Client: How does a small protein grip a site that mixes greasy side chains, charged groups and exposed backbone, when every polar group it buries gives up water? The target is SsgB, a sporulation-specific cell division protein from Streptomyces, and the binder has 78 residues.

Target: MLVRLVGTDEVDLPLPTDLRYDIADPYAVCMTFYLGPHATTQWVLGRDLLMSGQQRLTGLGDVRAWPSRRLGVSKVCISIGPLDEAVVLEARALALDAFLRRTLDLVPLGTEHRHLDMDDIADRLLSAPGEPHP

Starting binder: MTAKEIVKEILEKYPDFLKEFYNYNALPLDKNGNPKGGEYVRRALREELEEYAEKNPDDPELLEKVQEALEELAKEEQ

Co-folded model of the target and the binder:
Amino acid sequence: MLVRLVGTDEVDLPLPTDLRYDIADPYAVCMTFYLGPHATTQWVLGRDLLMSGQQRLTGLGDVRAWPSRRLGVSKVCISIGPLDEAVVLEARALALDAFLRRTLDLVPLGTEHRHLDMDDIADRLLSAPGEPHP
Amino acid sequence: MTAKEIVKEILEKYPDFLKEFYNYNALPLDKNGNPKGGEYVRRALREELEEYAEKNPDDPELLEKVQEALEELAKEEQ
């Protein structure tokens, strides 16, 4: 899907983006942004944050999501980073909704705990910088 | 117990903590799929552990586990 990086000075930068959902990490959604042929960046965000952000301003501190409309099209905005350094992304609301519905077909709300591997999660959160994850 | 082992116990007993952790933080990943800049993730983890304990003041076992985790995280940074 294409996400819009909200730029300064009215410059909109379309950003090719993949959404991924792993049943083994059921509370999270991975977004991969393709910045160029050899430049990608990946971020993990809360599934519940994205779902709530479709309807209302959601989140505190360094990550927030909220609904918006631009040129008559429903969008979901996502802000990452402290307010004075935040990067703002804009995704089509229908595309995000379709993706989130598919994740709920795989892992319904309230059943996420059944899929957790806590050793894997603790390893990922507390791994040394730069170490590969098996 | 290491900080990782204590955090794993908290995640197992309090699965809502992990859900809340992702609702307050976006984690950048490196090319290997690991959180980029591990000091950022450790700081975020400490902050969320403190916040979660504050939200559950009537659970002294949680408060003890969080204190243990914070102490071990601090030792590992030295």
């Amino acid at each position: 899907m294409l996400v819009r990086l909200v730029g300064t000075d009215e410059v909109d930068l379309p950003l090719p983006t993949d959404l991924r959902y792993d049943i083994a990490d059921p509370y999270a959604v991975c977004m991969t942004f393709y910045l160029g042929p050899h430049a990608t960046t990946q971020w993990v965000l809360g599934r519940d944050l994205l779902m709530s952000g479709q309807q209302r301003l959601t989140g505190l501190g360094d990550v927030r999501a909220w609904p918006s409309r631009r040129l008559g099209v429903s969008k979901v905005c996502i802000s990452i980073g402290p307010l004075d350094e935040a990067v703002v992304l804009e995704a089509r609301a229908l595309a995000l909704d379709a993706f989130l519905r598919r994740t709920l077909d795989l892992v319904p709300l309230g059943t996420e705990h059944r899929h957790l591997d806590m050793d894997d999660i603790a390893d990922r959160l507390l791994s040394a910088p730069g170490e590969p994850h098996p | 117990m290491t900080a990782k082992e204590i955090v794993k116990e908290i995640l197992e007993k309090y699965p809502d903590f992990l859900k809340e952790f992702y609702n307050y933080n976006a984690l950048p990943l490196d090319k290997n799929g690991n959180p980029k800049g591990g000091e950022y993730v450790r700081r975020a983890l400490r902050e969320e552990l403190e916040e979660y304990a504050e939200k559950n003041p009537d659970d002294p076992e949680l408060l003890e586990k969080v204190q243990e985790a914070l102490e071990e995280l601090a030792k590992e940074e030295q």

Consultant: It must pair the polar groups while fitting the greasy ones. All structures and outcomes here are computed predictions, untested by experiment. Residues are the binder's unless marked as the target's, and each trial is compared with the parent, the best design so far.

Client: What would you anticipate from F21Y/N23Y/L27F/R42N? Phe21 grazes target Leu125, Asn23 and Leu27 hydrogen-bond to target backbone, and Arg42 bonds to and packs against target Leu126.

Consultant: Essentially no change in predicted binding, so the parent stays. Tyr21 packs on target Leu125 and Tyr23 on target Asp48, Leu49 and Thr58, while Phe27 keeps its backbone bond. The added packing may offset the hydrogen bonds lost at 23 and 42.

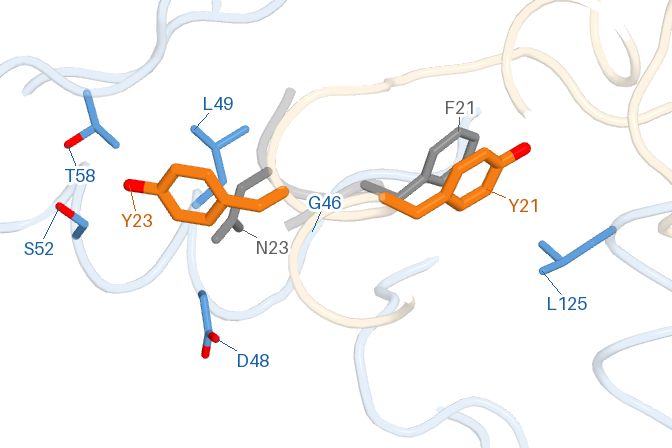
N23Y and F21Y near target Asp48, Leu49, Thr58 and Leu125, with old side chains gray, new ones orange and target residues blue. The close-ups each come from a single predicted structure, whose polar contacts are dashed; a bond that most other predictions lack is treated as absent in the text.

Client: What happens with F21W/P28K/L29A? Phe21 brushes target Leu125. In the binder's strand, Pro28 rests on target Trp43, and Leu29 on target Gln42 and Val44.

Consultant: Predicted binding likely stays put, as does the parent. Trp21 packs on target Leu125 and Lys28 on target Trp43. Ala29 loses target Val44 but retains the backbone bond to target Gln42, which may matter more.

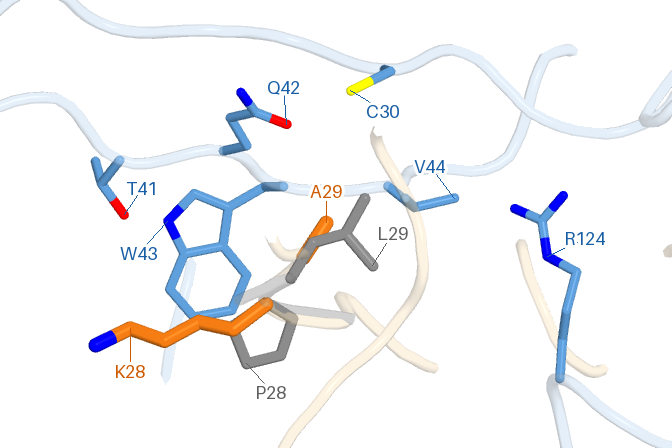
L29A and P28K beside target Gln42, Trp43 and Val44.

Client: What does L18A/K19I/R43Y do to predicted affinity? In the second helix, Leu18 contacts target Tyr27, Leu116 and Ile121, and Lys19 forms a salt bridge with target Asp48. Arg43 has no steady partner.

Consultant: It is predicted to reduce it, and the edits are dropped. No reliable pose emerges. Shrinking a hydrophobic contact and removing a charge pair are both plausible causes.

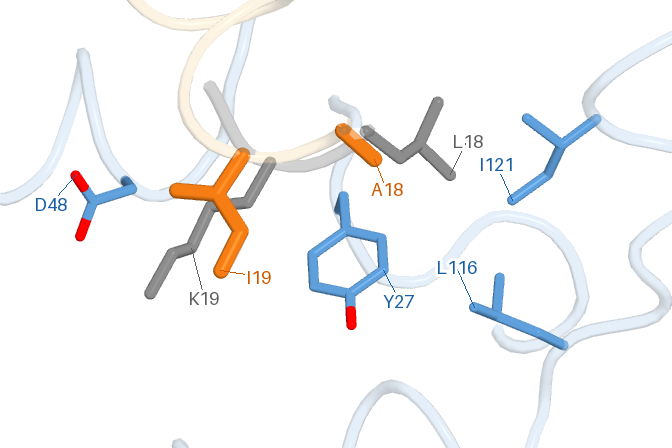
K19I and L18A near target Tyr27, Asp48, Leu116 and Ile121.

Client: Might P28Q/R42L/L45F be expected to bind more poorly? Pro28 lies on target Trp43, while Arg42 and Leu45, in the third helix, meet target Leu126.

Consultant: No, predicted binding is similar, and the parent stands. Gln28 adds a hydrogen bond to target Thr41, Leu42 keeps the packing without arginine's bond, and Phe45 also reaches target Leu125. These positions seem tolerant.

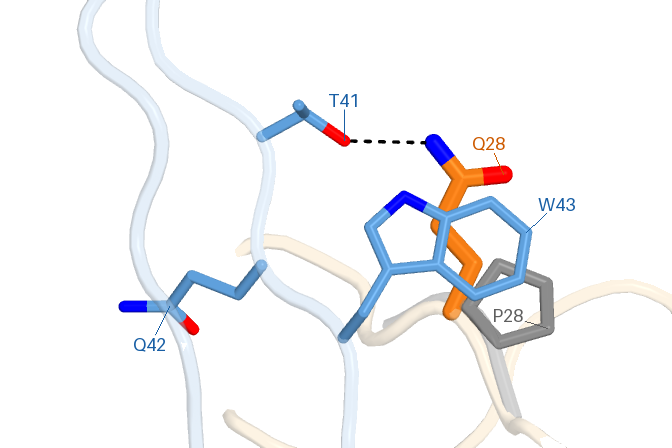
P28Q beside target Thr41, Gln42 and Trp43.

Client: How would you classify L18M/K19N/R42I? These replace Leu18 on the target's hydrophobic patch, Lys19 at target Asp48, and Arg42 at target Leu126.

Consultant: Neutral in the predictions, so nothing carries forward. Met18 trades target Leu116 for Leu125, Asn19 hydrogen-bonds to target Asp48, and Ile42 makes only glancing contact. A neutral donor can apparently stand in for the salt bridge.

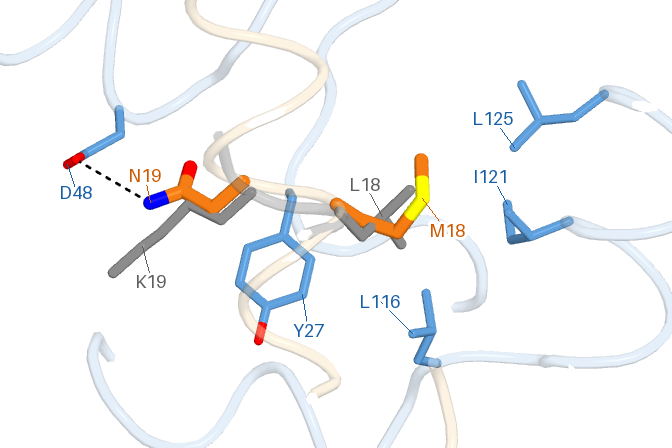
L18M and K19N near target Tyr27, Asp48, Ile121 and Leu125.

Client: Does predicted binding rise after E12K/P15F/L29K? Glu12 packs on target Met118, Pro15 skims target Tyr27 and His113, and Leu29 lies against target Gln42 and Val44.

Consultant: No, predicted binding falls sharply, and the parent stays. With no trustworthy pose, contacts cannot explain it. Added positive charge or the loss of a loop-shaping proline could be responsible.

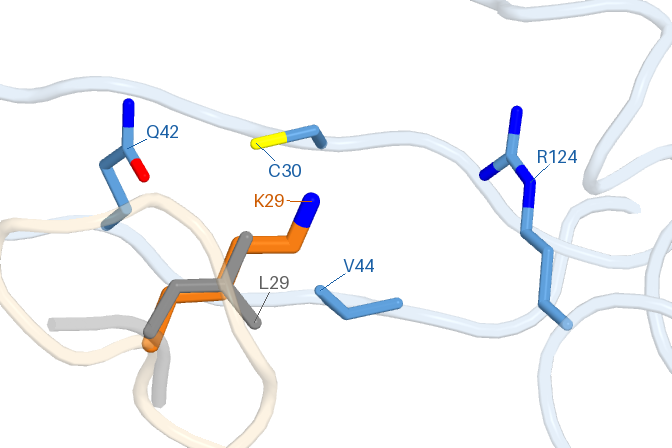
L29K near target Cys30, Gln42, Val44 and Arg124.

Client: What would you expect from L11K/Y22F/G38S? Leu11 lightly touches target Met118, Ile121 and Ala122. Tyr22 hydrogen-bonds to target Asp25 and packs on target Tyr27, Ala28 and Val44. Gly38 has no steady contact.

Consultant: A large predicted decline, so all are discarded. The binder has no dependable placement. Lysine puts charge beside a greasy surface, phenylalanine lacks the bonding hydroxyl, and serine restricts a loop; any could contribute.

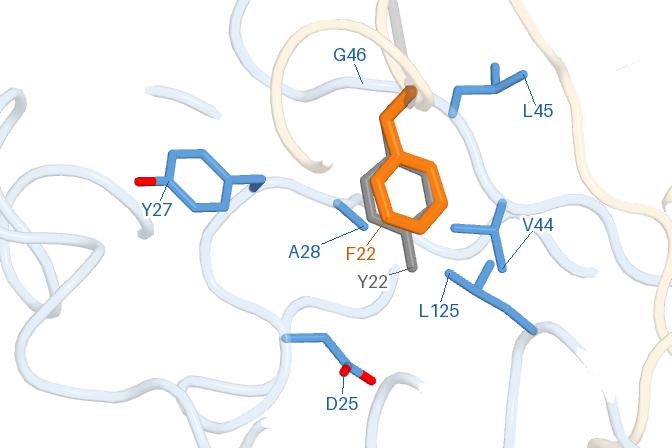
Y22F among target Asp25, Tyr27, Ala28 and Val44.

Client: What happens with A3L? Ala3, in the first helix, only just reaches target Leu126.

Consultant: Binding is predicted to go up, and this becomes the parent. Leu3 packs on target Leu126, although Leu45 loses that contact, and Leu11 settles against target Ile121. The longer side chain probably covers hydrophobic surface that alanine leaves open.

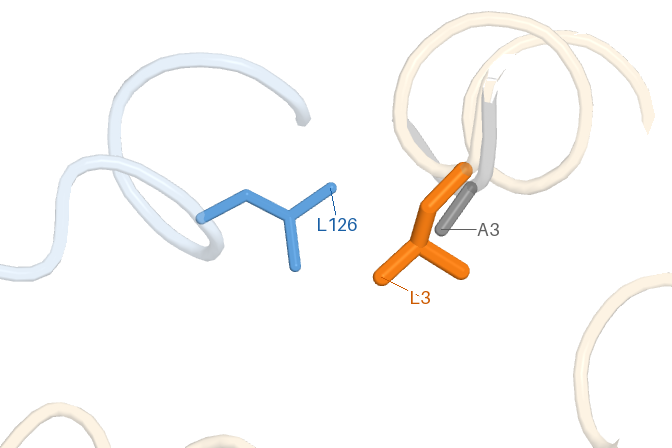
A3L beside target Leu126.

Client: What does N25S/A26I/N34D do to predicted affinity? All sit in loops: Asn25 grazes target Val44 and Val63, Ala26 touches target Trp43, and Asn34 has no lasting contact.

Consultant: It raises predicted affinity, and all three carry forward. Ile26 reaches target Trp43, Leu45, Val63 and Ile80, while Ser25 and Asp34 engage little. Filling that hydrophobic pocket is the likeliest reason, though the edit is not isolated.

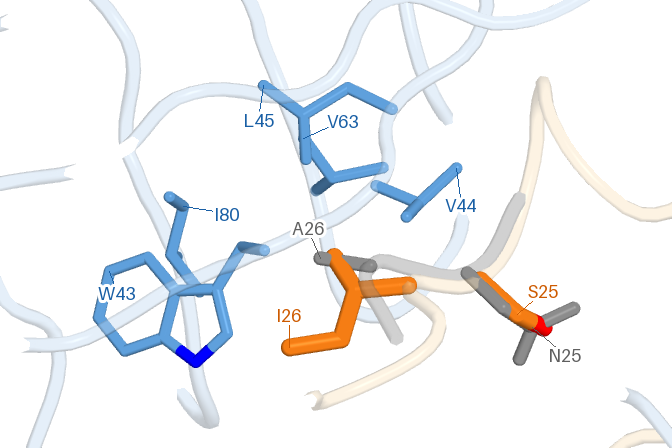
A26I and N25S near target Trp43, Val44, Leu45, Val63 and Ile80.

Client: Is S25D/L27M/L29F/D30T predicted to bind more poorly? Ser25 brushes target Val44 and Val63. Leu27, Leu29 and Asp30 make backbone bonds along the target strand at Val44 and Gln42.

Consultant: Yes, far poorer binding is expected, and the parent stays. The pose is too uncertain to read. Charge near the valines or reshaped side chains might disturb the strand pairing.

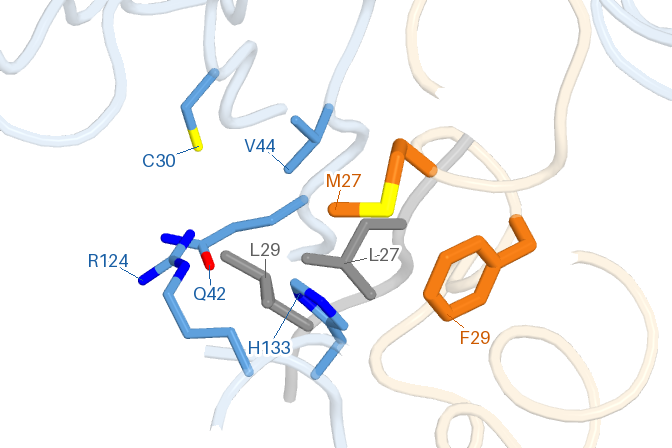
L27M and L29F near target Cys30, Gln42, Val44 and Arg124.

Client: How would you classify V7I/K36L/V41L? Val7 packs on target Leu126 and Val41 on target Leu125, while Lys36 has no steady partner.

Consultant: Affinity-reducing, by prediction, so they are set aside. Ile7 keeps its contact, but Leu41 only skims target Leu125, and Lys31 loses a backbone bond to target Gln42. Leu36 finds no partner. The loop may shift, but the responsible edit is unclear.

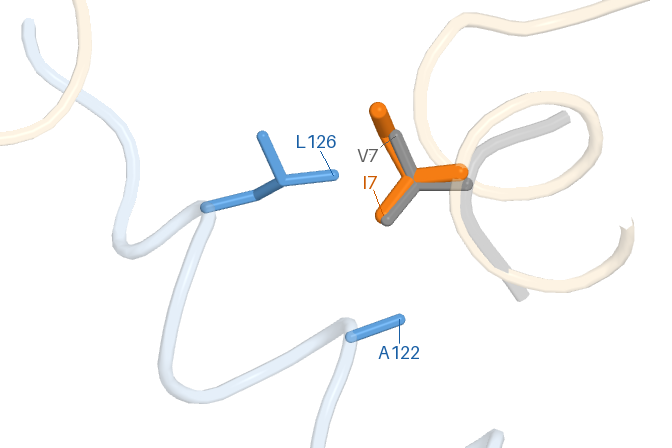
V7I beside target Ala122 and Leu126.

Client: Does predicted binding rise after F21L? In this parent, Phe21 packs on target Leu125.

Consultant: No, it is predicted to fall steeply, so Phe21 stays. Leu21 still touches target Leu125, but Tyr24 and Asp30 lose backbone bonds to the target, despite some new contacts elsewhere. Since tyrosine and tryptophan are tolerated in earlier combinations, an aromatic ring probably braces the surrounding interface.

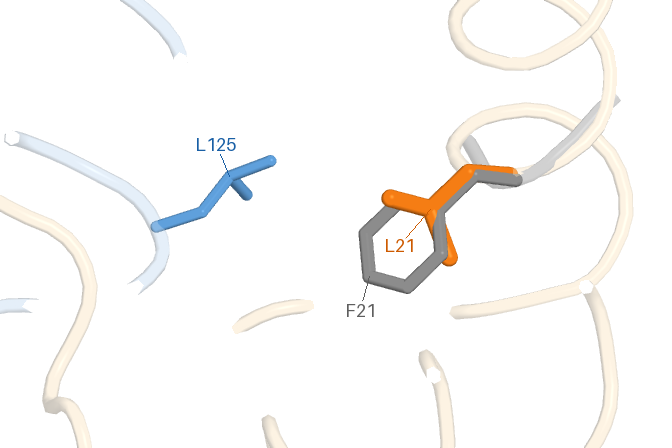
F21L beside target Leu125.

Client: What would you anticipate from L18I/V41L/E48F? Leu18 contacts target Tyr27 and Ile121, Val41 contacts target Leu125, and Glu48 has no regular contact.

Consultant: A predicted improvement, giving a new parent. Ile18 adds target Leu125, which Leu41 also packs against, while Phe48 stays off the target. Closer enclosure of that leucine may help. V41L also appears in a losing trial, so context seems to matter.

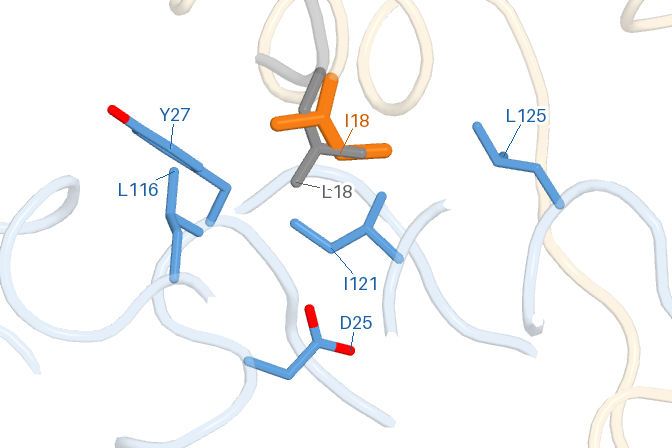
L18I near target Tyr27, Ile121 and Leu125.

Client: What happens with V7I/S25N/P28E/P35L? Val7 packs on target Ala122 and Leu126, Ser25 grazes target Val44, Pro28 grazes target Trp43, and Pro35 meets target Arg124 and Ser127.

Consultant: Binding is expected to go up, and all four join the parent. Glu28 packs on target Trp43, Ile7 keeps valine's partners, Leu35 retains target Arg124, and Asn25 stays peripheral. Several hydrogen bonds disappear, so the contacts do not readily explain the gain.

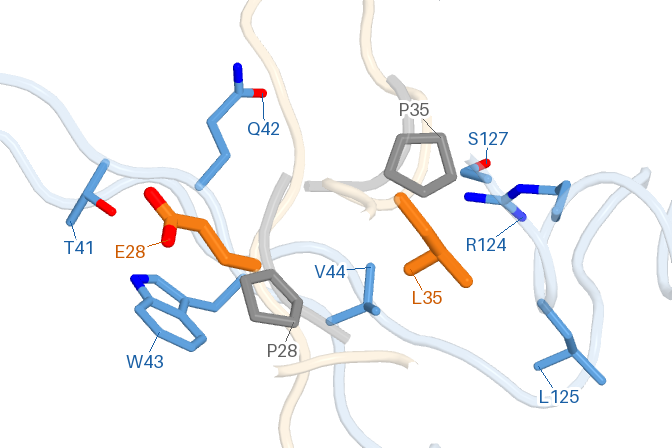
P35L and P28E near target Trp43, Arg124 and Ser127.

Client: What does L11I/N23D/L41V do to predicted affinity? Leu11 now packs on target Met118, Ile121, Ala122 and Leu125, Asn23 bonds to target Leu49's backbone, and Leu41 touches target Leu125.

Consultant: It greatly reduces predicted affinity, and the parent stands. Ile11 retains only target Met118. Asp23 keeps its bond but sits near the like charge of target Asp48, while Val41 holds its contact. Lost packing and repulsion probably both hurt.

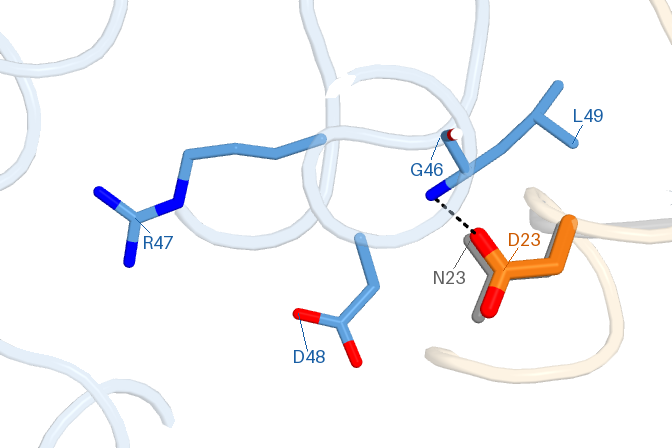
N23D near target Arg47, Asp48 and Leu49.

Client: Might L3R/G37M/G38I be expected to bind more poorly? Leu3 covers target Leu126, Gly37 skims target Ser127 through Pro129, and Gly38 makes a backbone bond with target Ser127.

Consultant: Yes, much poorer binding is expected, so none is kept. No convincing pose forms. Arginine puts charge at a hydrophobic contact, and bulky replacements may prevent a turn that glycines allow.

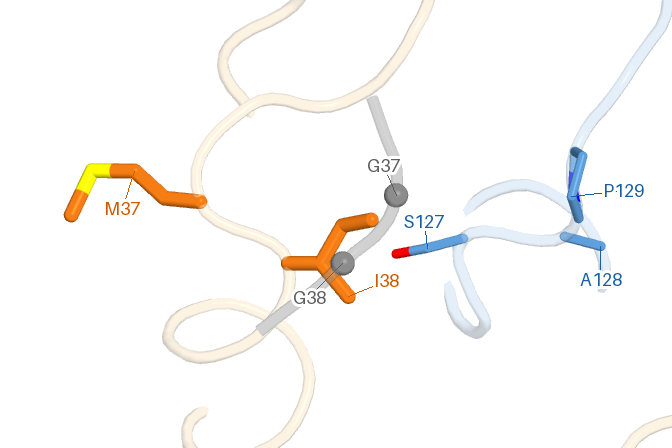
G38I and G37M beside target Ser127, Ala128 and Pro129.

Client: How would you classify Y22W/L35A/L41W/R42L? Tyr22 hydrogen-bonds to target Asp25 and Gly46. Leu35, Leu41 and Arg42 pack on target Arg124, Leu125 and Leu126, respectively.

Consultant: Strongly affinity-reducing in the predictions, so the parent stays. Trp22 still packs but loses both bonds, and Ala35 and Leu42 lose their partners, though Trp41 adds a bond to target Leu125's backbone. R42L is tolerated in an earlier combination, making position 22 a likelier suspect.

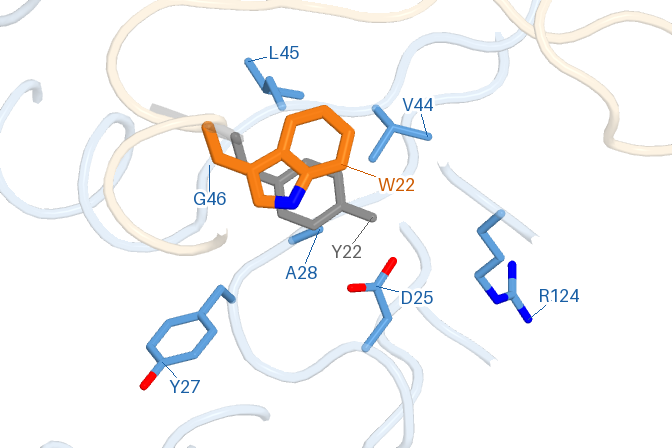
Y22W among target Asp25, Tyr27, Val44 and Gly46.

Client: Which design is best overall?

Consultant: The parent produced by V7I/S25N/P28E/P35L, with a confidently modelled interface and far better predicted binding than the start.

Final binder: MTLKEIIKEILEKYPDFIKEFYNYNILELDKNGDLKGGEYLRRALREFLEEYAEKNPDDPELLEKVQEALEELAKEEQ

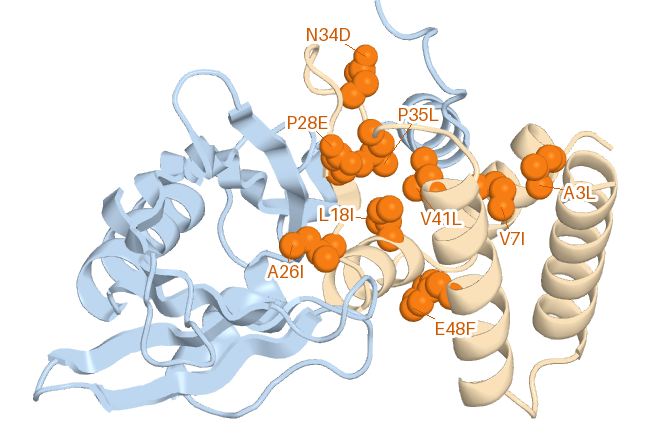
The whole final complex, with the target pale blue, the binder pale orange and side chains that differ from the start as orange spheres.

Client: So what does this target want?

Consultant: The predictions favor hydrophobic cover for the target helix from Met118 to Leu126, supplied by Leu3, Ile7, Leu11, Ile18, Leu41 and an aromatic ring at 21. They favor Ile26 in the pocket beside target Trp43, with the backbone of 27 and 29 pairing along the target strand. Tyr22 and Asn23 provide polar anchors, and Lys4 and Lys8 pair with target aspartates. Positions 28 and 42 appear more forgiving.

The clearest thing to avoid is leucine at 21. Evidence from combined edits also argues against charge at 3 or 11, an acid at 23, replacing Tyr22, and bulk at Gly37 and Gly38.